Biochemist: Which surface of the target does this minibinder cover?

Structural biologist: Mostly a stretch of strands and adjoining loops on bacterial small ribosomal subunit protein uS17, where tyrosines and isoleucines lie among basic side chains. All structures and binding changes here are computed, not measured.

Biochemist: The target sequence is: MTAEISSKLHHRVIGIVVSHKPQKTAVVKVVNQIVHPKYKKRYTIYSKYSAHDPNNICKEGDKVEIIPSKPFSKTKRFAVVRVIE

The 73-residue starting binder is: SKELIMDVREFARMVAENMPYGSIDMREQGLWYADKFLDDIGVEDDDERYELRRIFMRKFMLLMKEKAAEHHQ

In silico complex, binder last:
């Protein structure tokens, strides 16, 4: 098991493409849920990521997997790995 | 109060643990969750909210920056 591939797999992120307006760039919304143990309140944690999509394999609405990559720009620090069914 | 400060810092940790590093809206989302939490626990005084929001954001941003730094070994 190579260390480079394994370390990238630790940071795999799954989300929904909410914008693909720039060519080769997908904005992906990631959703996680937490429950505060003391106050018993549920919080839905949203975040957005700018991901490189060099072959334009995804479109708005697709569920995708993205991974960290070297920066393509000041904000684009992820790359699209695949579209999830 | 000291108990509220600890509760705020704990919530900042919970949010940071469930938000992958490198998001483009991290600061905006942090502020939103800070305010949401303060609403939920009943903090209405503007001065107290301002102080607790600052405490949340300091802890949240520190944790997110530490995660990003660990990725660049």
């Amino acid at each position: 098991m190579t260390a480079e591939i394994s370390s990238k797999l630790h940071h795999r992120v799954i989300g929904i493409v909410v914008s693909h307006k720039p060519q080769k760039t997908a904005v992906v919304k990631v959703v996680n849920q937490i429950v505060h143990p003391k106050y018993k309140k549920r919080y839905t944690i949203y975040s957005k990521y700018s991901a490189h999509d060099p072959n334009n394999i995804c479109k708005e609405g697709d569920k995708v997997e993205i991974i960290p990559s070297k920066p393509f720009s000041k904000t684009k620090r992820f790359a699209v790995v695949r579209v999830i069914e | 109060s000291k108990e509220l400060i600890m509760d705020v810092r704990e919530f900042a940790r919970m949010v940071a643990e469930n938000m992958p590093y490198g998001s483009i809206d991290m600061r905006e989302q942090g502020l939103w969750y800070a305010d949401k939490f303060l609403d939920d626990i009943g903090v209405e005084d503007d001065d107290e909210r301002y102080e607790l929001r600052r405490i949340f954001m300091r802890k949240f941003m520190l944790l997110m920056k530490e995660k990003a730094a660990e990725h660049h070994q």

The first design changes L to D at position 4 and F to S at position 11, in helix 1. Is it predicted to bind the target less well?

Structural biologist: Binder L4 grazes target Y39, while F11 rests against target H36 and Y43. Comparable binding is expected, so the starting design remains the parent. D4 has no steady contact, S11 only brushes H36, and binder Y33 shifts toward target I34 and Y43, perhaps compensating for the missing ring.

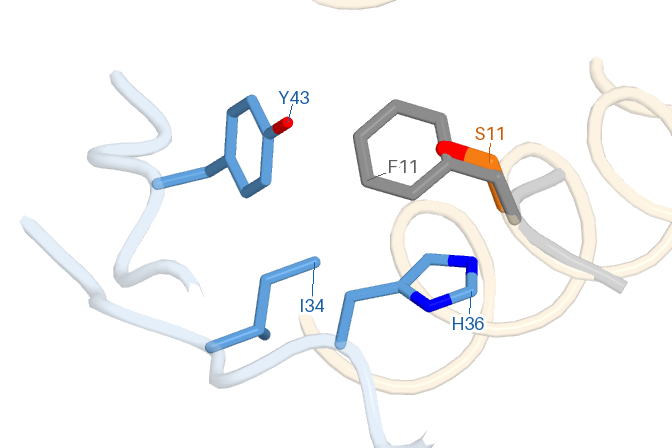
F to S at position 11 near target I34, H36 and Y43, with the old side chain gray, the new one orange and target residues blue. These views use one predicted model apiece and draw its polar contacts as dashes; the text follows the consensus of the predictions, so the two can differ.

Biochemist: What does Q to Y at position 29, in helix 2, do to the strength of the complex?

Structural biologist: Q29 lies against target Y46. The change is predicted to weaken the complex. Tyrosine still meets Y46, but the binder's loop between helices 1 and 2 loses packing against target S47 and T75, despite a new hydrogen bond. The bulkier ring may displace that loop.

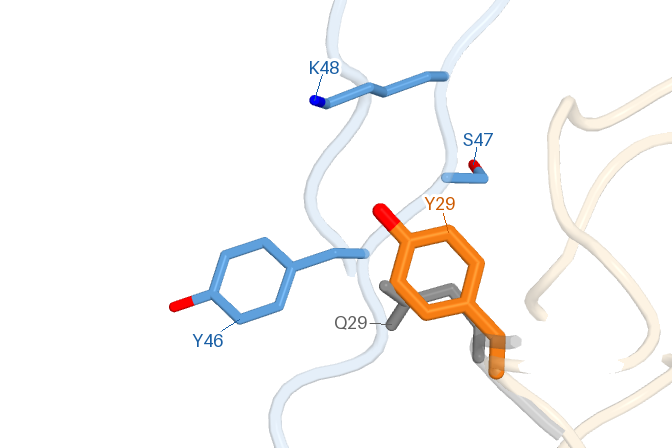
Q to Y at position 29, with target Y46, S47 and K48.

Biochemist: Is I to E at position 24, with Q to E at position 29, an upgrade or a downgrade?

Structural biologist: Loop residue I24 pairs its backbone with target K48 and packs against K48 and T75, while Q29 meets Y46. It is a predicted downgrade, with no reliable placement of the binder. Putting charge where isoleucine packs may be costly, but either change could be responsible.

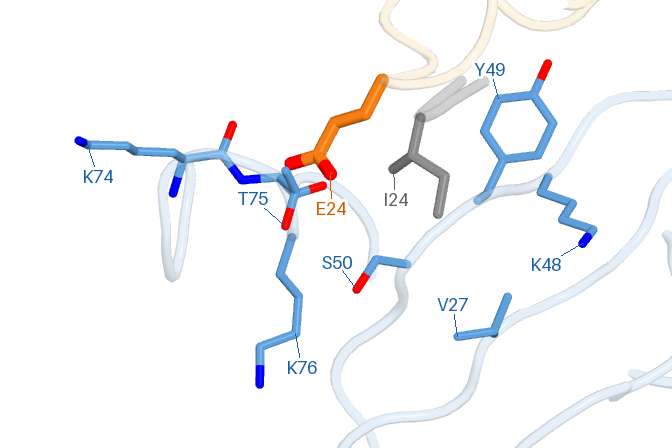
I to E at position 24, overlaid on the parent's pose, with target V27, K48, Y49, S50 and T75.

Biochemist: Would L to M at position 4, with Y to L at position 21, be expected to mature affinity?

Structural biologist: L4 grazes target Y39, and Y21, in the loop, leans on target P68. Predicted affinity erodes. M4 has no steady partner, L21 merely skims target Y49 and F78, and binder H71 leaves target H11. Losing the aromatic contact with proline is a plausible cause, though it isn't isolated.

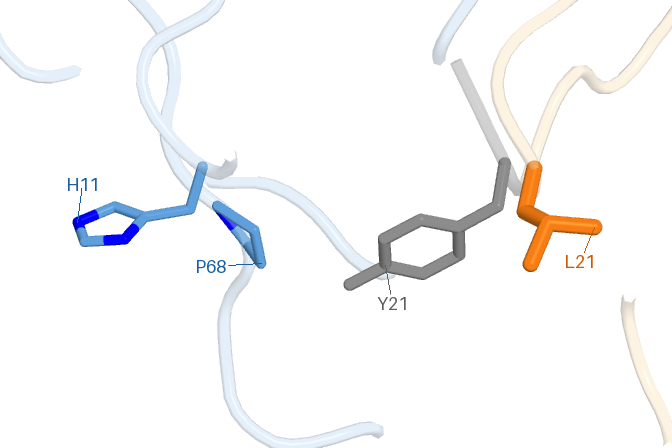
Y to L at position 21, with target H11 and P68.

Biochemist: Is the design with F to Y at position 11 expected to bind less well than the parent?

Structural biologist: F11 sits against target H36 and Y43. Yes, predicted binding is far weaker, and the binder's placement becomes uncertain. Since serine is tolerated in the first design, the trouble may be fitting a hydroxyl at the tip of a full-sized ring.

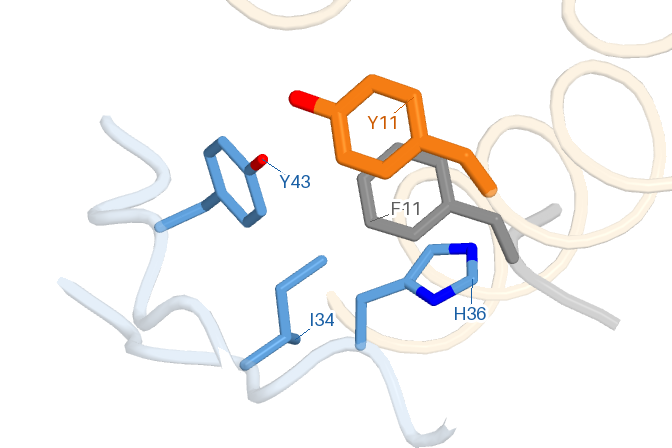
F to Y at position 11, with target I34, H36 and Y43.

Biochemist: How does Y to G at position 33, in helix 2, affect the complex?

Structural biologist: Y33 hydrogen-bonds to the backbone of target T44 and Y46 and packs against T44 and I45. The change strengthens the modelled complex, and this design becomes the parent. Glycine makes no steady contact, so contacts don't explain the gain. Possibly the ring crowds the strand more than its hydrogen bonds repay.

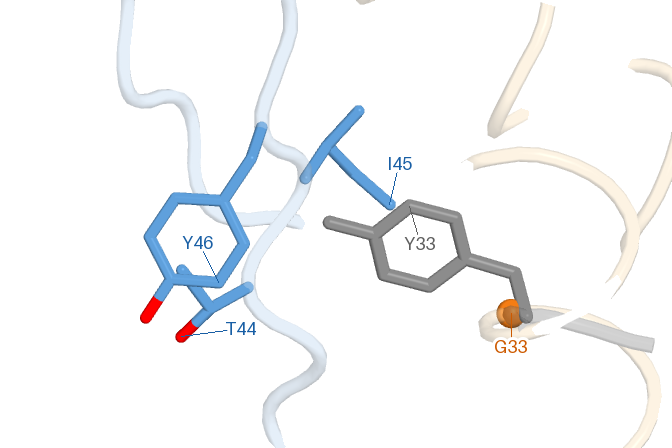
Y to G at position 33, with target T44, I45 and Y46.

Biochemist: Is D to S at position 45 a step up or down?

Structural biologist: Binder D45, in the loop after helix 2, has no steady target contact. The prediction is a sideways move, so aspartate stays. Serine makes no contact either, and the position is probably too remote to matter.

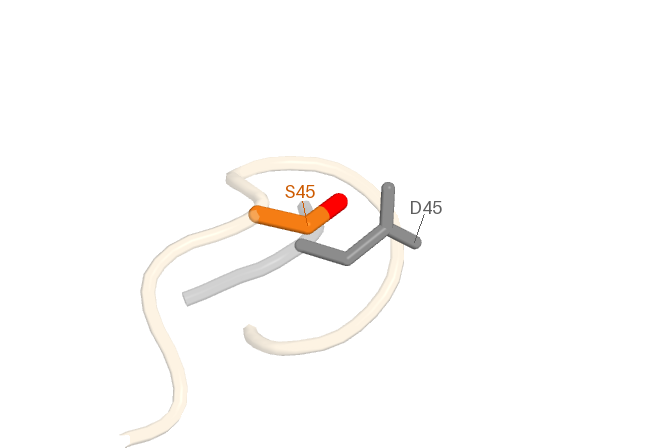
D to S at position 45, with no target residue close enough to draw.

Biochemist: Would S to A at position 23, with H to F at position 71, be predicted to mature affinity?

Structural biologist: S23, in the loop, touches target Y49, while H71, in helix 3, has no steady contact in this parent. Yes, predicted affinity improves, and both changes carry forward. A23 keeps Y49, and F71 settles against target H11 and P68. Less polar side chains may suit these ring surfaces, though neither change can take the credit alone.

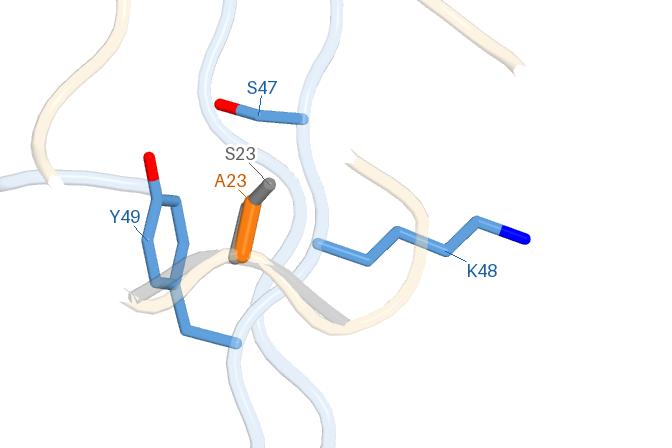
S to A at position 23, with target S47, K48 and Y49.

Biochemist: Is A to E at position 68 expected to weaken binding?

Structural biologist: A68, in helix 3, has no lasting contact with the target. No, similar binding is expected, and the parent stands. Glutamate finds no steady partner here, which may be why its charge adds little.

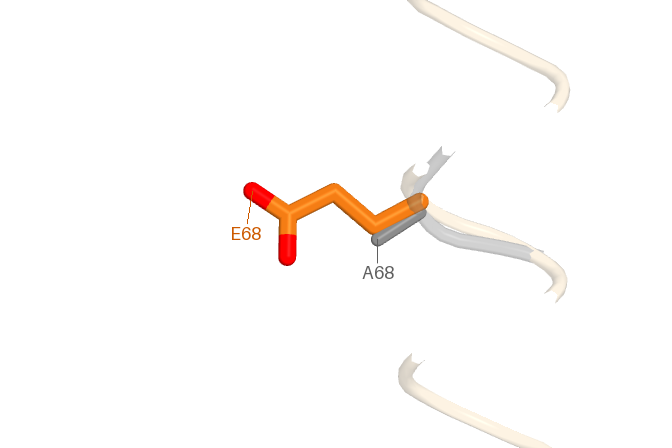
A to E at position 68, with no target residue near enough to show.

Biochemist: What happens to the complex with Y to F at position 21, A to W at position 23, Q to M at position 29 and K to L at position 36?

Structural biologist: In this parent, Y21 skims target Y49, R77 and F78, while A23, Q29 and K36 meet target Y49, Y46 and Y43, respectively. The complex is predicted to be far weaker. F21 remains peripheral, L36 keeps Y43, W23 adds target S47, and M29 moves to target I45 and S47. Despite gains elsewhere, binder N18 loses its hydrogen bond to target N32, and F71 leaves H11. Tryptophan may crowd the loop, but the causes can't be separated.

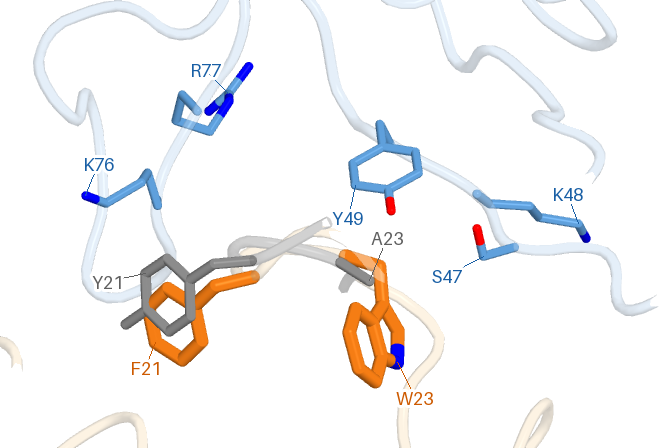
A to W at position 23 and Y to F at position 21, with target S47, K48, Y49, K76 and R77.

Biochemist: Is G to L at position 33 an upgrade or a downgrade?

Structural biologist: G33 has no steady target partner. This is a predicted upgrade and becomes the parent. Leucine reaches target I45, and binder Y21 regains target P68. A medium aliphatic side chain probably matches isoleucine without crowding it, and leucine also favors a helix more than glycine does.

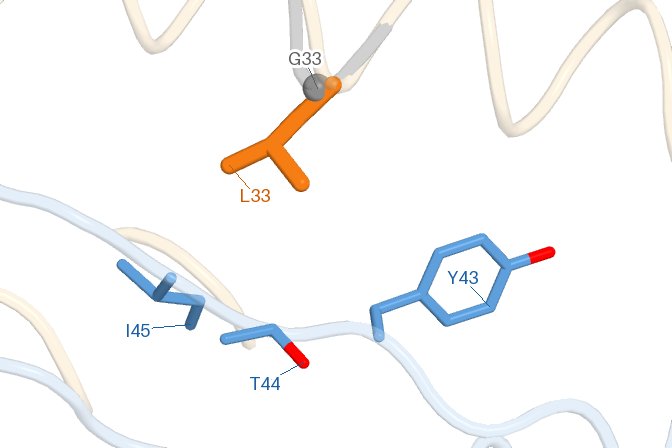
G to L at position 33, with target Y43, T44 and I45.

Biochemist: Does P to M at position 20, in the loop, mature the modelled affinity?

Structural biologist: P20 rests on target V13 and Y49, with a backbone hydrogen bond to Y49. No, computed affinity stays flat, so proline remains. Methionine keeps those contacts and adds target F78, but binder M19 and Y21 lose target I45 and P68. The gains and losses may cancel.

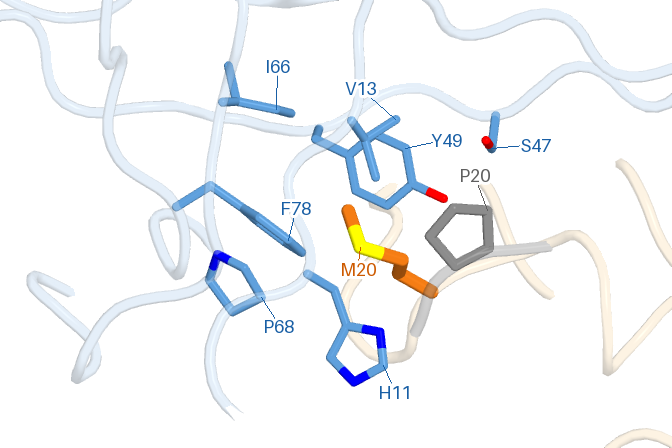
P to M at position 20, with target V13, Y49, P68 and F78 among its neighbors.

Biochemist: Would the design with L to F at position 33 be expected to bind less well?

Structural biologist: L33 packs against target I45. Yes, it is predicted to bind more weakly. Phenylalanine spreads over target Y43, T44 and I45, but binder V15, Y21 and F37 lose their respective contacts with I45, P68 and Y43. As with tyrosine, a ring here may prop the surfaces apart.

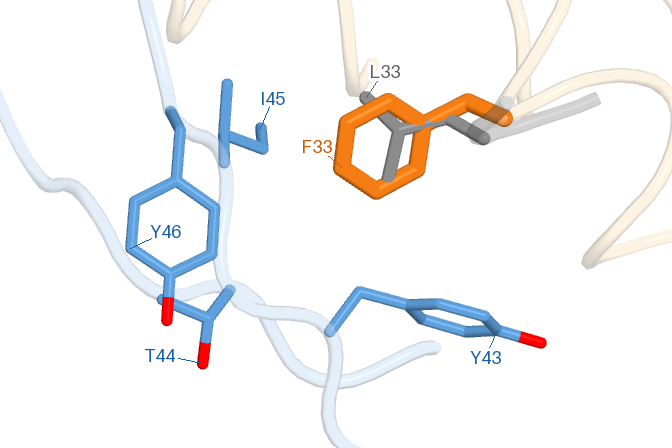
L to F at position 33, with target Y43, T44, I45 and Y46.

Biochemist: What does D to E at position 25 do to predicted binding strength?

Structural biologist: D25, in the loop, nestles against target S47 and K48 and hydrogen-bonds to the K48 backbone. Modelled binding weakens. Glutamate holds no steady contact, and neighboring loop contacts shift. The charge is the same, so the extra methylene probably spoils a fit that depends on length.

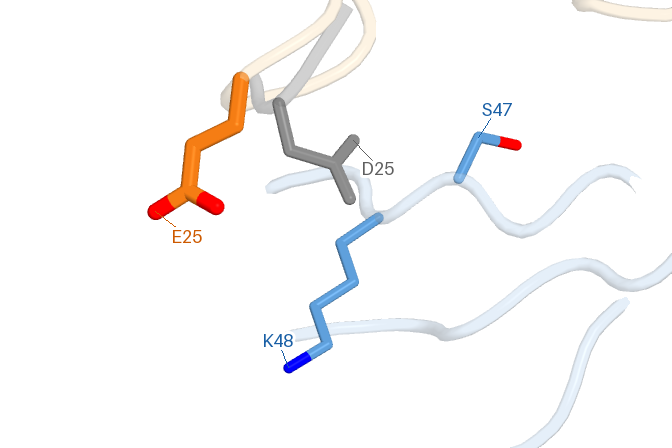
D to E at position 25, with target S47 and K48.

Biochemist: And is D to E at position 7, in helix 1, an upgrade or a downgrade?

Structural biologist: D7 touches target K38 and Y39, making a salt bridge to the first and a hydrogen bond to the second. Neither is predicted, and the parent stays. E7 keeps the salt bridge and Y39 packing but not the hydrogen bond, and binder F11 loses target H36. A flexible lysine can presumably accommodate either acid.

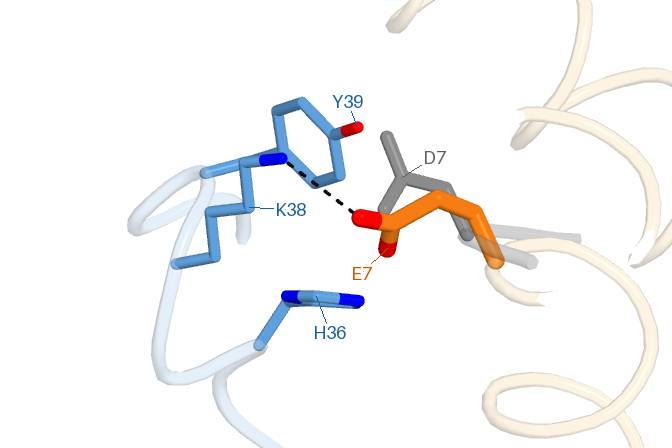
D to E at position 7, with target H36, K38 and Y39.

Biochemist: Would computed affinity mature with V to A at position 8, P to M at position 20, W to R at position 32 and A to E at position 68?

Structural biologist: Of these, only P20 steadily touches the target, at V13 and Y49. Yes, predicted affinity rises, and all four changes are kept. M20 adds target H11 and F78. R32, in helix 2, hydrogen-bonds to the target T44 backbone and lies against Y46, E68 forms a salt bridge with target R77, and A8 has no steady partner. Binder K36 also gains a hydrogen bond to the target R42 backbone, while helix 1 loses some packing. M20 and E68 are each neutral alone in earlier designs, so the gain may come from R32, A8 or the combination.

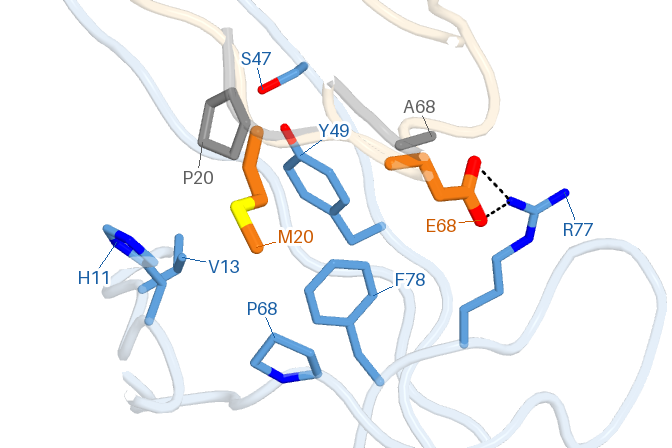
P to M at position 20 and A to E at position 68, with target H11, V13, Y49, R77 and F78.

Biochemist: Which design comes out best overall?

Structural biologist: That one, which has a confidently modelled interface and is predicted to bind far better than the start. Its sequence is: SKELIMDAREFARMVAENMMYGAIDMREQGLRLADKFLDDIGVEDDDERYELRRIFMRKFMLLMKEKEAEFHQ

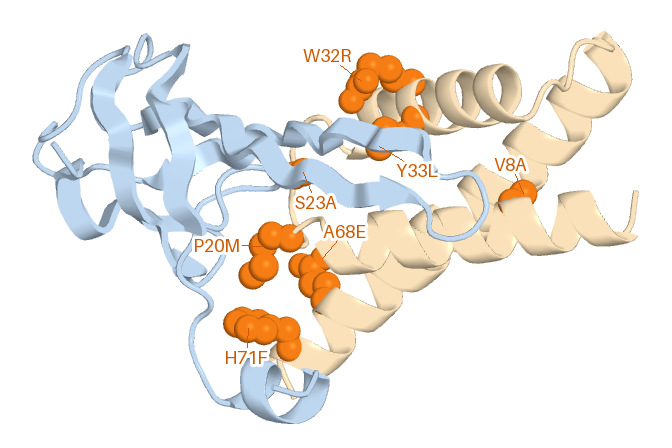
The whole final complex, with the target pale blue, the binder pale orange and side chains that differ from the start as orange spheres.

Biochemist: So what does this target want from a binder?

Structural biologist: The predictions favor nonpolar packing along its strands, with acids near its basic loops. Binder M14, M19 and F37 cover the stretch from target I34 to S47, though none is varied here. Acids at binder positions 3, 7 and 68 meet target K38 and R77, and either acid serves at 7.

In the binder's loop, they favor I24 and the short D25 against target K48, with an aromatic residue at 21 and a small one at 23. In helix 2, they favor glutamine at 29 and aliphatic leucine at 33. M20, R32 and F71 extend the interface, although support for these, as for positions 21, 23 and 24, comes from combined changes.

They disfavor tyrosine at 11 or 29, aromatic rings at 33 and a longer acid at 25. A larger side chain seems useful here only when its neighbors can stay seated on the target.